Target: anti-sigma B factor antagonist/stage II sporulation protein AA (anti-sigma F factor antagonist) from Nonomuraea solani.

Target sequence: MVLDLGGLTFMDSTGLHVLLRVHGDVRRQGSFLHLAAVRDLPARLLQITEVWDALNIHPSTEAAITTLLDTQALIPRPRRLA

Starting antibody Fv, with heavy chain (HC) and light chain (LC) each numbered sequentially: VH: QVQLQESGPGLVKPSETLSLTCTVSGYSITSGYRWNWIRQPFGKGLEWMGYINSRGSTNFNPSLKNRVTISRDTSKNQFSLKLSSVTAADTAVYYCARVELVGSLAYWGQGTTVTVSS VL: DIQMTQSPSSLSASVGDRVTITCRASQDIDHFLNWYQQKPGKAPKLLIYYTEFLESGVPSRFSGSGSGTDYTFTISSLQPEDIATYFCQQTGSSTSTFGGGTKLEIK

Predicted structure:
Amino acid sequence: MVLDLGGLTFMDSTGLHVLLRVHGDVRRQGSFLHLAAVRDLPARLLQITEVWDALNIHPSTEAAITTLLDTQALIPRPRRLA
Amino acid sequence: QVQLQESGPGLVKPSETLSLTCTVSGYSITSGYRWNWIRQPFGKGLEWMGYINSRGSTNFNPSLKNRVTISRDTSKNQFSLKLSSVTAADTAVYYCARVELVGSLAYWGQGTTVTVSS
Amino acid sequence: DIQMTQSPSSLSASVGDRVTITCRASQDIDHFLNWYQQKPGKAPKLLIYYTEFLESGVPSRFSGSGSGTDYTFTISSLQPEDIATYFCQQTGSSTSTFGGGTKLEIK
Repeated sequence: MVLDLGGLTFMDSTGLHVLLRVHGDVRRQGSFLHLAAVRDLPARLLQITEVWDALNIHPSTEAAITTLLDTQALIPRPRRLA
Repeated sequence: QVQLQESGPGLVKPSETLSLTCTVSGYSITSGYRWNWIRQPFGKGLEWMGYINSRGSTNFNPSLKNRVTISRDTSKNQFSLKLSSVTAADTAVYYCARVELVGSLAYWGQGTTVTVSS
Repeated sequence: DIQMTQSPSSLSASVGDRVTITCRASQDIDHFLNWYQQKPGKAPKLLIYYTEFLESGVPSRFSGSGSGTDYTFTISSLQPEDIATYFCQQTGSSTSTFGGGTKLEIK
């Protein structure tokens, strides 16, 4: 699952709780949560709560999708125009 | 899979420095997380001693701050504890551990007993 | 430093019983509370993180709840293999502290 957080400028403990629930649910389904475009304030919260290193963080949704397809190795990598 | 293993002398004389090393396999200590030392006197509770993070920054329990040093050797993927001026009160099982999420300690070494005695 | 008061310090219960252990923090820790199981001669094992989330591979009979300063750990139906000492840990500040532990025995 890829979540684009580019529109999220702030996160508090309620948002953290939701994120940890989604993380747990995705892992029980045999998959991984990927986050994209994490802004400065939410990123700081994830870092001080020691969540940052445990999640798959990407600069953009495109980068997250590219990484997912590369780790599968069974699906041809899509080409993107710059 | 991540594994941690403590090593070092099991006996230390009073007033000397206790020195322990944690060897990490399955993950580079420079890639992320906080790498911790925790101790437990026999039959007693757990005491967090401090950590070194993936960037080399440290944080120590204030009650031990003046006696504790944590360092790393990145070429060997190891981090180490030094506790100065030990007394019998420092006799304990010493654990190294990695923080996973929200300060939780998911990966622990097996523990090593250190006895402070003449 | 945040002080953690864990109760009871010891508990004896029968197989199948519901067991409840509590931790109280000296100030609000906003769900930053973890639970560990420790068997004699072994390192602690993480059971629950952030108040309520089960670590991978942990049986569903273990649960956690709470908010603010008051947190609860529950075993819904005690099993023989649950003999251990249980600890809470707060991570709501830069200095982590543990509860004093609860030694759980089976009658």

All structures and binding outcomes here were computed rather than measured.

## Candidate 1

LC Y50Q+F53D replaced two aromatic residues in CDR-L2. LC Tyr50 had rested against target Leu16, His17 and Leu20, and LC Phe53 against target His17, Leu20 and Arg21. Once the pair was introduced, the predicted interaction weakened. No reliable pose emerged, but small polar side chains probably covered the target's leucines poorly. The starting design remained the parent.

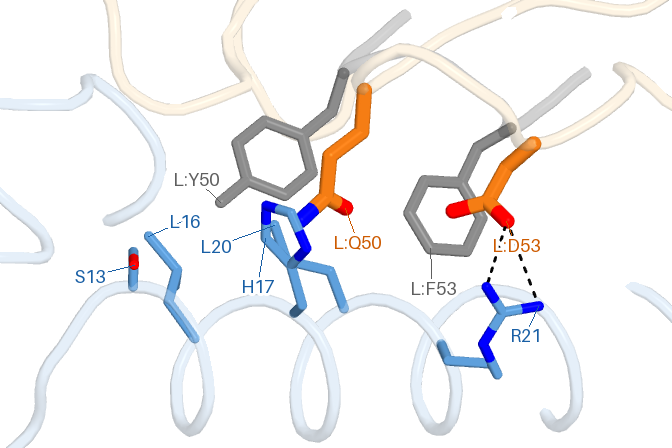
LC Y50Q+F53D near target Leu16, His17, Leu20 and Arg21, with old side chains gray, new ones orange and target residues blue. Throughout, dashed lines are the polar contacts of just the one model drawn; the text counts only contacts that most of the models share.

## Candidate 2

LC D30S+Y50V changed the same tyrosine along with LC Asp30 in CDR-L1, which had hydrogen-bonded to target Ser13. The variant looked like a worse binder than the parent in the prediction, and its placement was uncertain. Both replacements were shorter and may have fallen short of their partners.

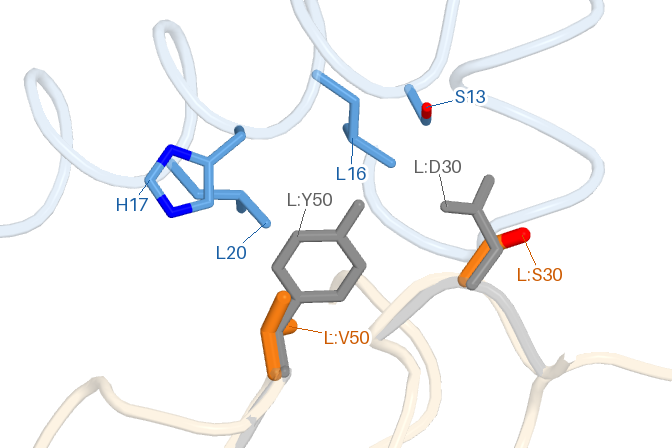
LC D30S+Y50V laid onto the parent's pose, with target Ser13, Leu16, His17 and Leu20.

## Candidate 3

HC G32D+Y33H altered CDR-H1. HC Gly32 had grazed target Asp53, while HC Tyr33 had made two hydrogen bonds with that aspartate and packed against it and target Ala54. With both substitutions in place, predicted binding fell. The geometry was unresolved. Repulsion between the two aspartates or loss of the tyrosine's contacts could each have contributed.

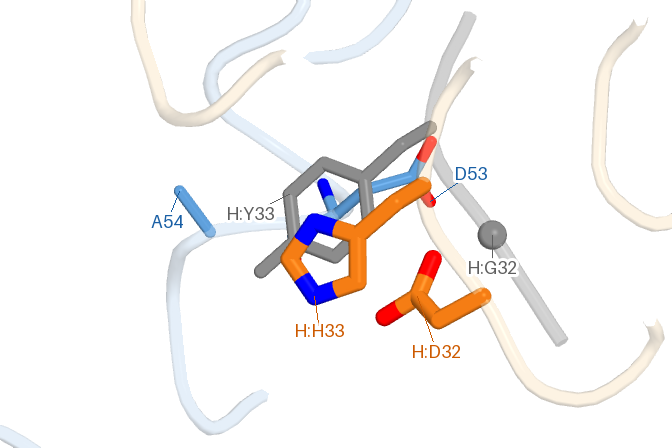
HC G32D+Y33H beside target Asp53 and Ala54.

## Candidate 4

HC L101I exchanged a CDR-H3 leucine, which had lain against target Val51 and Ala54, for its isomer. Affinity was predicted to increase greatly, and this candidate became the parent.

HC Ile101 kept both contacts and added target Leu20. Neighboring HC Val102 also reached that leucine, and its backbone hydrogen bond moved from the backbone of target Thr49 to that of Glu50. HC Tyr33 lost contact with target Ala54. Branching closer to the backbone apparently resettled the loop so that it covered more nonpolar surface.

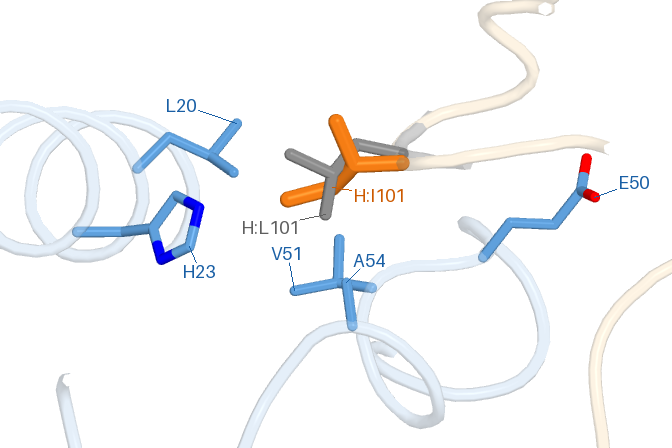
HC L101I among target Leu20, Glu50, Val51 and Ala54.

## Candidate 5

HC G32H + LC F32M replaced the glycine near target Asp53 and a CDR-L1 phenylalanine that had contacted target Leu16 and Thr49. Once these were introduced, the modelled interaction weakened sharply.

LC Met32 retained only target Thr49, and HC His32 merely brushed target Asp53. HC Tyr33 lost its packing and both hydrogen bonds with that aspartate, although contacts appeared elsewhere with target His23, Glu50 and Ala54. The histidine may have disturbed CDR-H1, but its effect could not be separated from the methionine's.

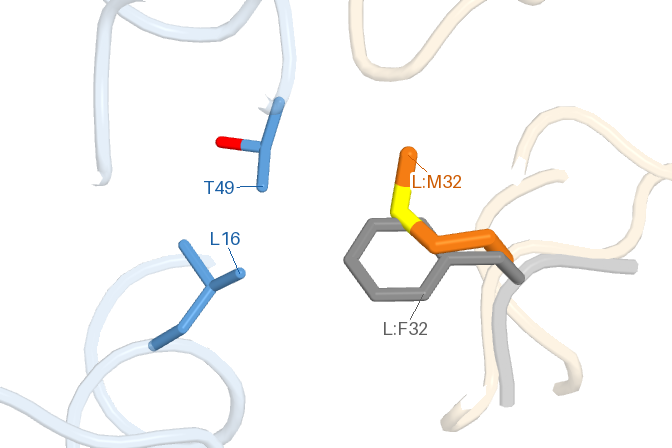
LC F32M beside target Leu16 and Thr49.

## Candidate 6

LC F53V removed a ring that, in this parent, lay against target Leu20 and Arg21. The variant was predicted to be a worse binder than the parent. LC Val53 only skimmed target Leu20, Arg21, Gly24 and Arg28. Hydrophobicity alone seemed insufficient without the reach and broad face of the ring.

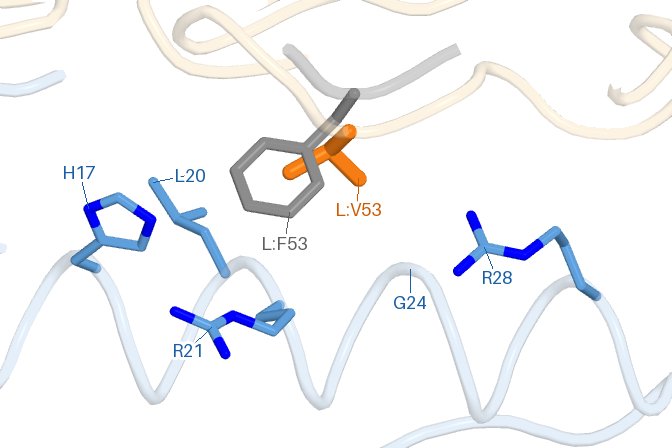
LC F53V near target Leu20, Arg21, Gly24 and Arg28.

## Candidate 7

HC I101V + LC Y49P shortened the isoleucine touching target Leu20, Val51 and Ala54, and replaced a framework tyrosine at the edge of target His23 and Gly24. With both in place, computed binding fell steeply, and no dependable pose was found. Valine may have underfilled the nonpolar patch, or proline may have distorted the backbone leading into CDR-L2.

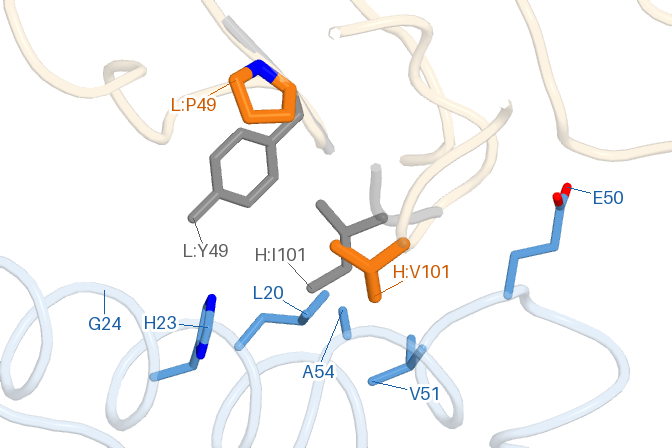
HC I101V + LC Y49P laid onto the parent's pose, with target Leu20, His23, Gly24, Val51 and Ala54.

## Candidate 8

HC G103I + LC F32I put isoleucine at two sites. HC Gly103 in CDR-H3 had lightly touched target Thr49 and Glu50, and LC Phe32 had covered target Leu16 and Thr49. Affinity was expected to decrease greatly. The complex could not be placed reliably, so crowding at the glycine site and loss of the ring both remained possible causes.

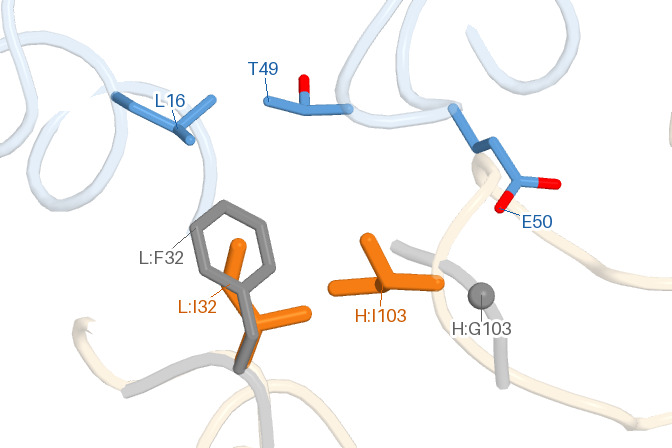
HC G103I + LC F32I laid onto the parent's pose, with target Leu16, Thr49 and Glu50.

## Candidate 9

HC G103S alone added a small polar side chain at the glycine beside target Thr49 and Glu50. Once serine was introduced, the predicted interaction weakened severely, leaving no trustworthy pose. Such a cost for so small an addition suggested very little room, or a backbone conformation that favored glycine.

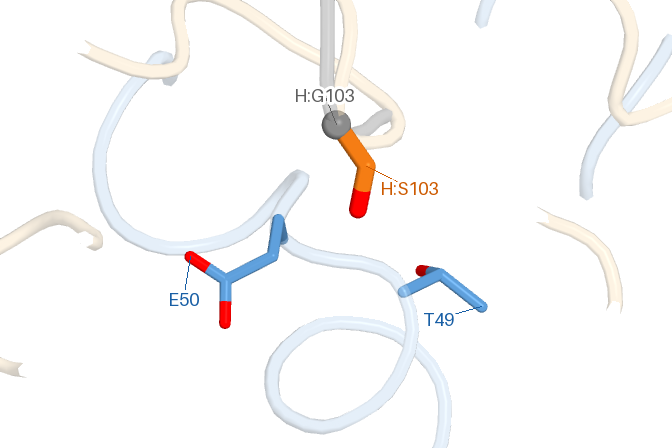
HC G103S beside target Thr49 and Glu50.

## Candidate 10

HC G103Y placed a large aromatic residue at the same lightly contacting position. In the model, the variant looked like a far worse binder than the parent, with no settled arrangement on the target. The extra surface apparently could not compensate for losing glycine's compactness or backbone freedom.

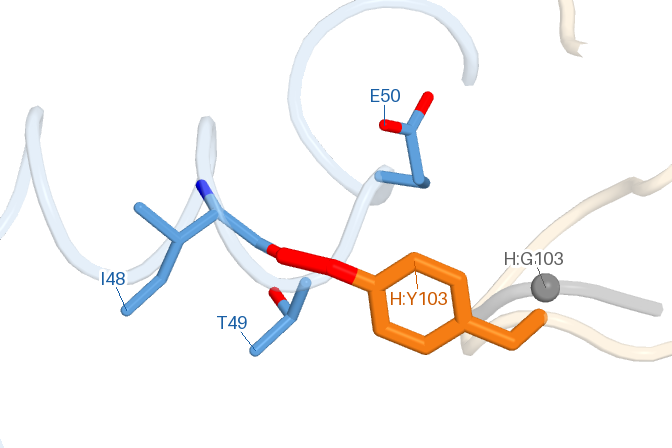
HC G103Y near target Ile48, Thr49 and Glu50.

## Candidate 11

HC V99A trimmed a CDR-H3 valine that had pressed against Glu50, in a loop of the target. With alanine in place, predicted binding fell sharply. New contacts could not be assigned, but a lone methyl group was probably too small to support the glutamate or the base of CDR-H3.

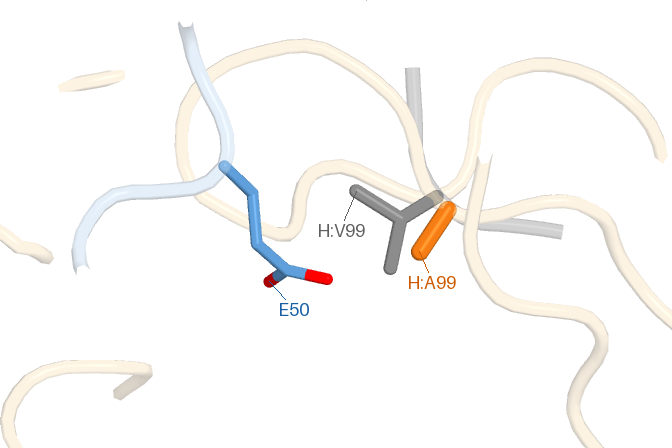
HC V99A beside target Glu50.

## Candidate 12

HC S31W+V99A combined that alanine with a tryptophan in CDR-H1, where HC Ser31 had made glancing contact with target Asp53. Affinity was predicted to decrease greatly relative to the parent, and the pose was again uncertain. The alanine had been costly alone, and added bulk elsewhere did not appear to rescue it.

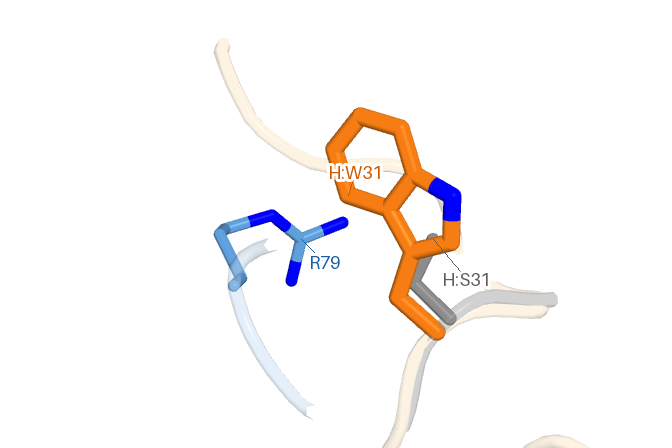
HC S31W laid onto the parent's pose, with target Arg79.

## Candidate 13

HC S104A + LC F32H changed a CDR-H3 serine with no persistent target contact and the phenylalanine on target Leu16 and Thr49. Once both were introduced, the computed interaction strengthened, and this candidate became the parent.

HC Ala104 still made no lasting contact, and LC His32 kept only target Thr49, so the contacts did not explain the gain. Histidine preserved a flat ring, unlike the earlier methionine and isoleucine, and alanine may have steadied CDR-H3. Neither substitution was tested alone.

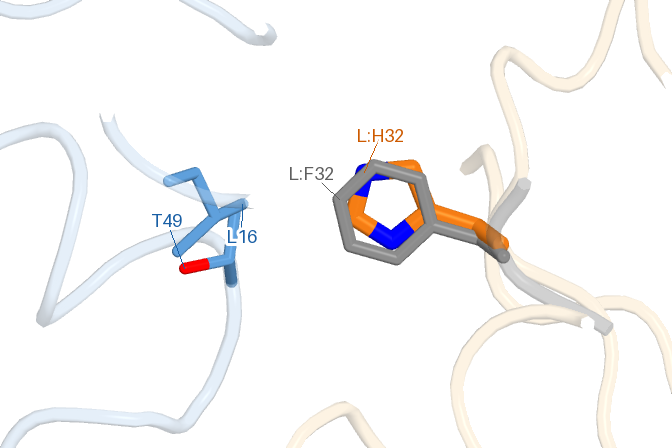
LC F32H beside target Leu16 and Thr49.

## Candidate 14

HC R34N+V99N replaced two residues packed against target Glu50. One of them, HC Arg34 in CDR-H1, had also formed a salt bridge with it. The variant looked like neither a better nor a worse binder than the parent in the prediction, and was not carried forward. Both asparagines hydrogen-bonded to the glutamate, which plausibly offset the lost packing and charge pairing.

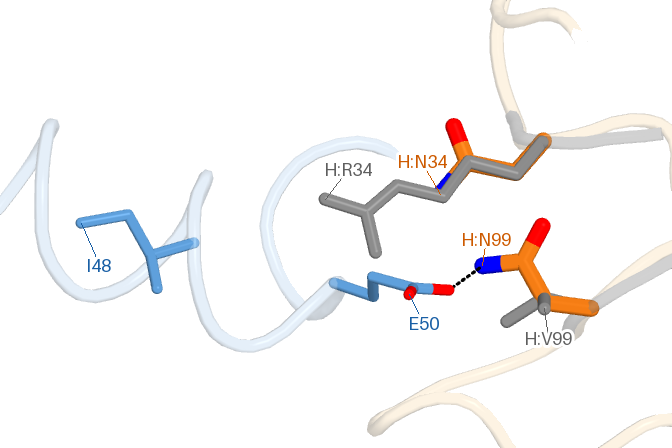
HC R34N+V99N near target Ile48 and Glu50.

## Candidate 15

HC I101N put an amide where isoleucine had met target Leu20, Val51 and Ala54. With asparagine in place, modelled binding fell steeply, and no clear pose remained. Burying a polar group against those side chains would probably have stripped away its water without supplying hydrogen-bond partners.

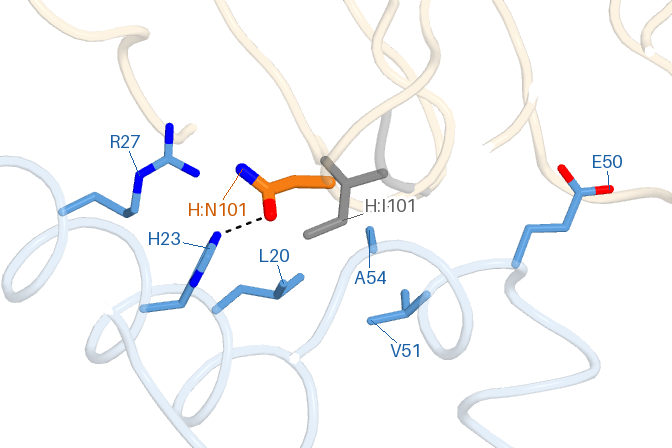
HC I101N among target Leu20, His23, Val51 and Ala54.

## Candidate 16

HC I101R + LC Y50F brought a charge to the same nonpolar site and removed the hydroxyl from the ring on target Leu16, His17 and Leu20. Affinity was expected to decrease greatly. No credible pose was available to inspect. Arginine was the likelier cause, given the asparagine result, but a role for the hydroxyl could not be excluded.

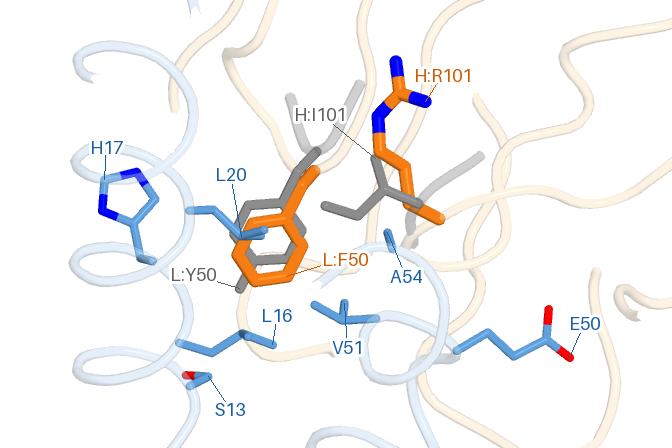
HC I101R + LC Y50F near target Leu16, His17, Leu20, Val51 and Ala54.

## Candidate 17

HC R34N+Y51K replaced the arginine paired with target Glu50 and a CDR-H2 tyrosine that had made no consistent target contact. Once the pair was introduced, the predicted interaction strengthened, and both substitutions were kept.

HC Asn34 packed against the glutamate and hydrogen-bonded to it, while HC Lys51 supplied a new salt bridge. HC Val99 stayed in contact too. Moving the positive charge apparently let three side chains share the glutamate, although neither substitution could be credited alone.

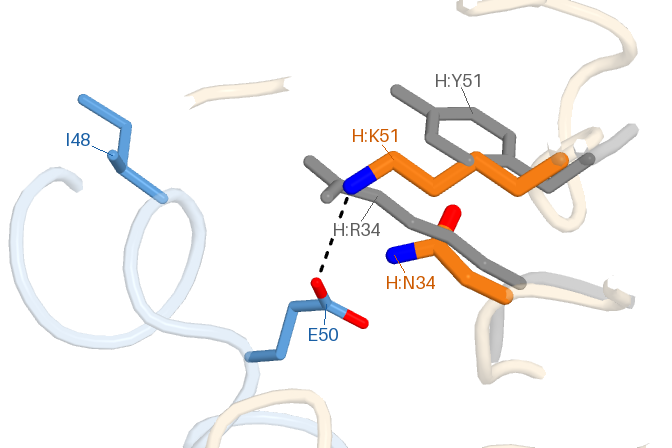
HC R34N+Y51K near target Ile48 and Glu50.

## Final design

Candidate 17 was the best overall and was predicted to bind far better than the starting design. It carried HC R34N+Y51K+L101I+S104A and LC F32H.

Final sequence: VH: QVQLQESGPGLVKPSETLSLTCTVSGYSITSGYNWNWIRQPFGKGLEWMGKINSRGSTNFNPSLKNRVTISRDTSKNQFSLKLSSVTAADTAVYYCARVEIVGALAYWGQGTTVTVSS VL: DIQMTQSPSSLSASVGDRVTITCRASQDIDHHLNWYQQKPGKAPKLLIYYTEFLESGVPSRFSGSGSGTDYTFTISSLQPEDIATYFCQQTGSSTSTFGGGTKLEIK

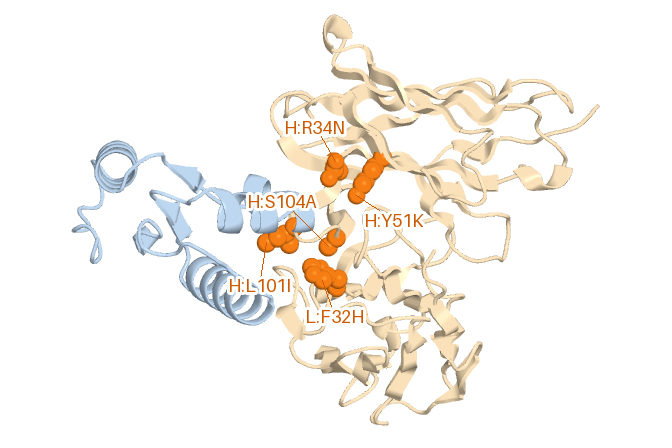
The final complex, with the target pale blue, the binder pale orange and side chains that differ from the start as orange spheres.

## What the predictions favored

The predictions favored a closely fitted hydrophobic residue against target Leu20, Val51 and Ala54. HC Ile101 gave the only gain traced to a single substitution, with HC Val102 beside it bonding to the backbone of target Glu50. That glutamate's side chain was best served by a hydrogen-bond donor, a positive charge and packing, from HC Asn34, Lys51 and Val99.

Along the target helix from Ser13 to Arg21, the models preferred the aromatic rings of LC Tyr50 and Phe53. Rings also persisted at LC His32, on target Thr49, and HC Tyr33, on target Asp53, though these sites were only varied in pairs. Acidic residues completed the modelled interface: LC Asp30 met target Ser13, LC Glu52 met target His17 and Arg21, and HC Glu100 met target Arg27.

The predictions argued most directly against replacing HC Gly103, making HC Ile101 polar, shrinking HC Val99 to alanine or removing the ring of LC Phe53. Paired substitutions also suggested caution about replacing HC Gly32 or putting proline at LC position 49.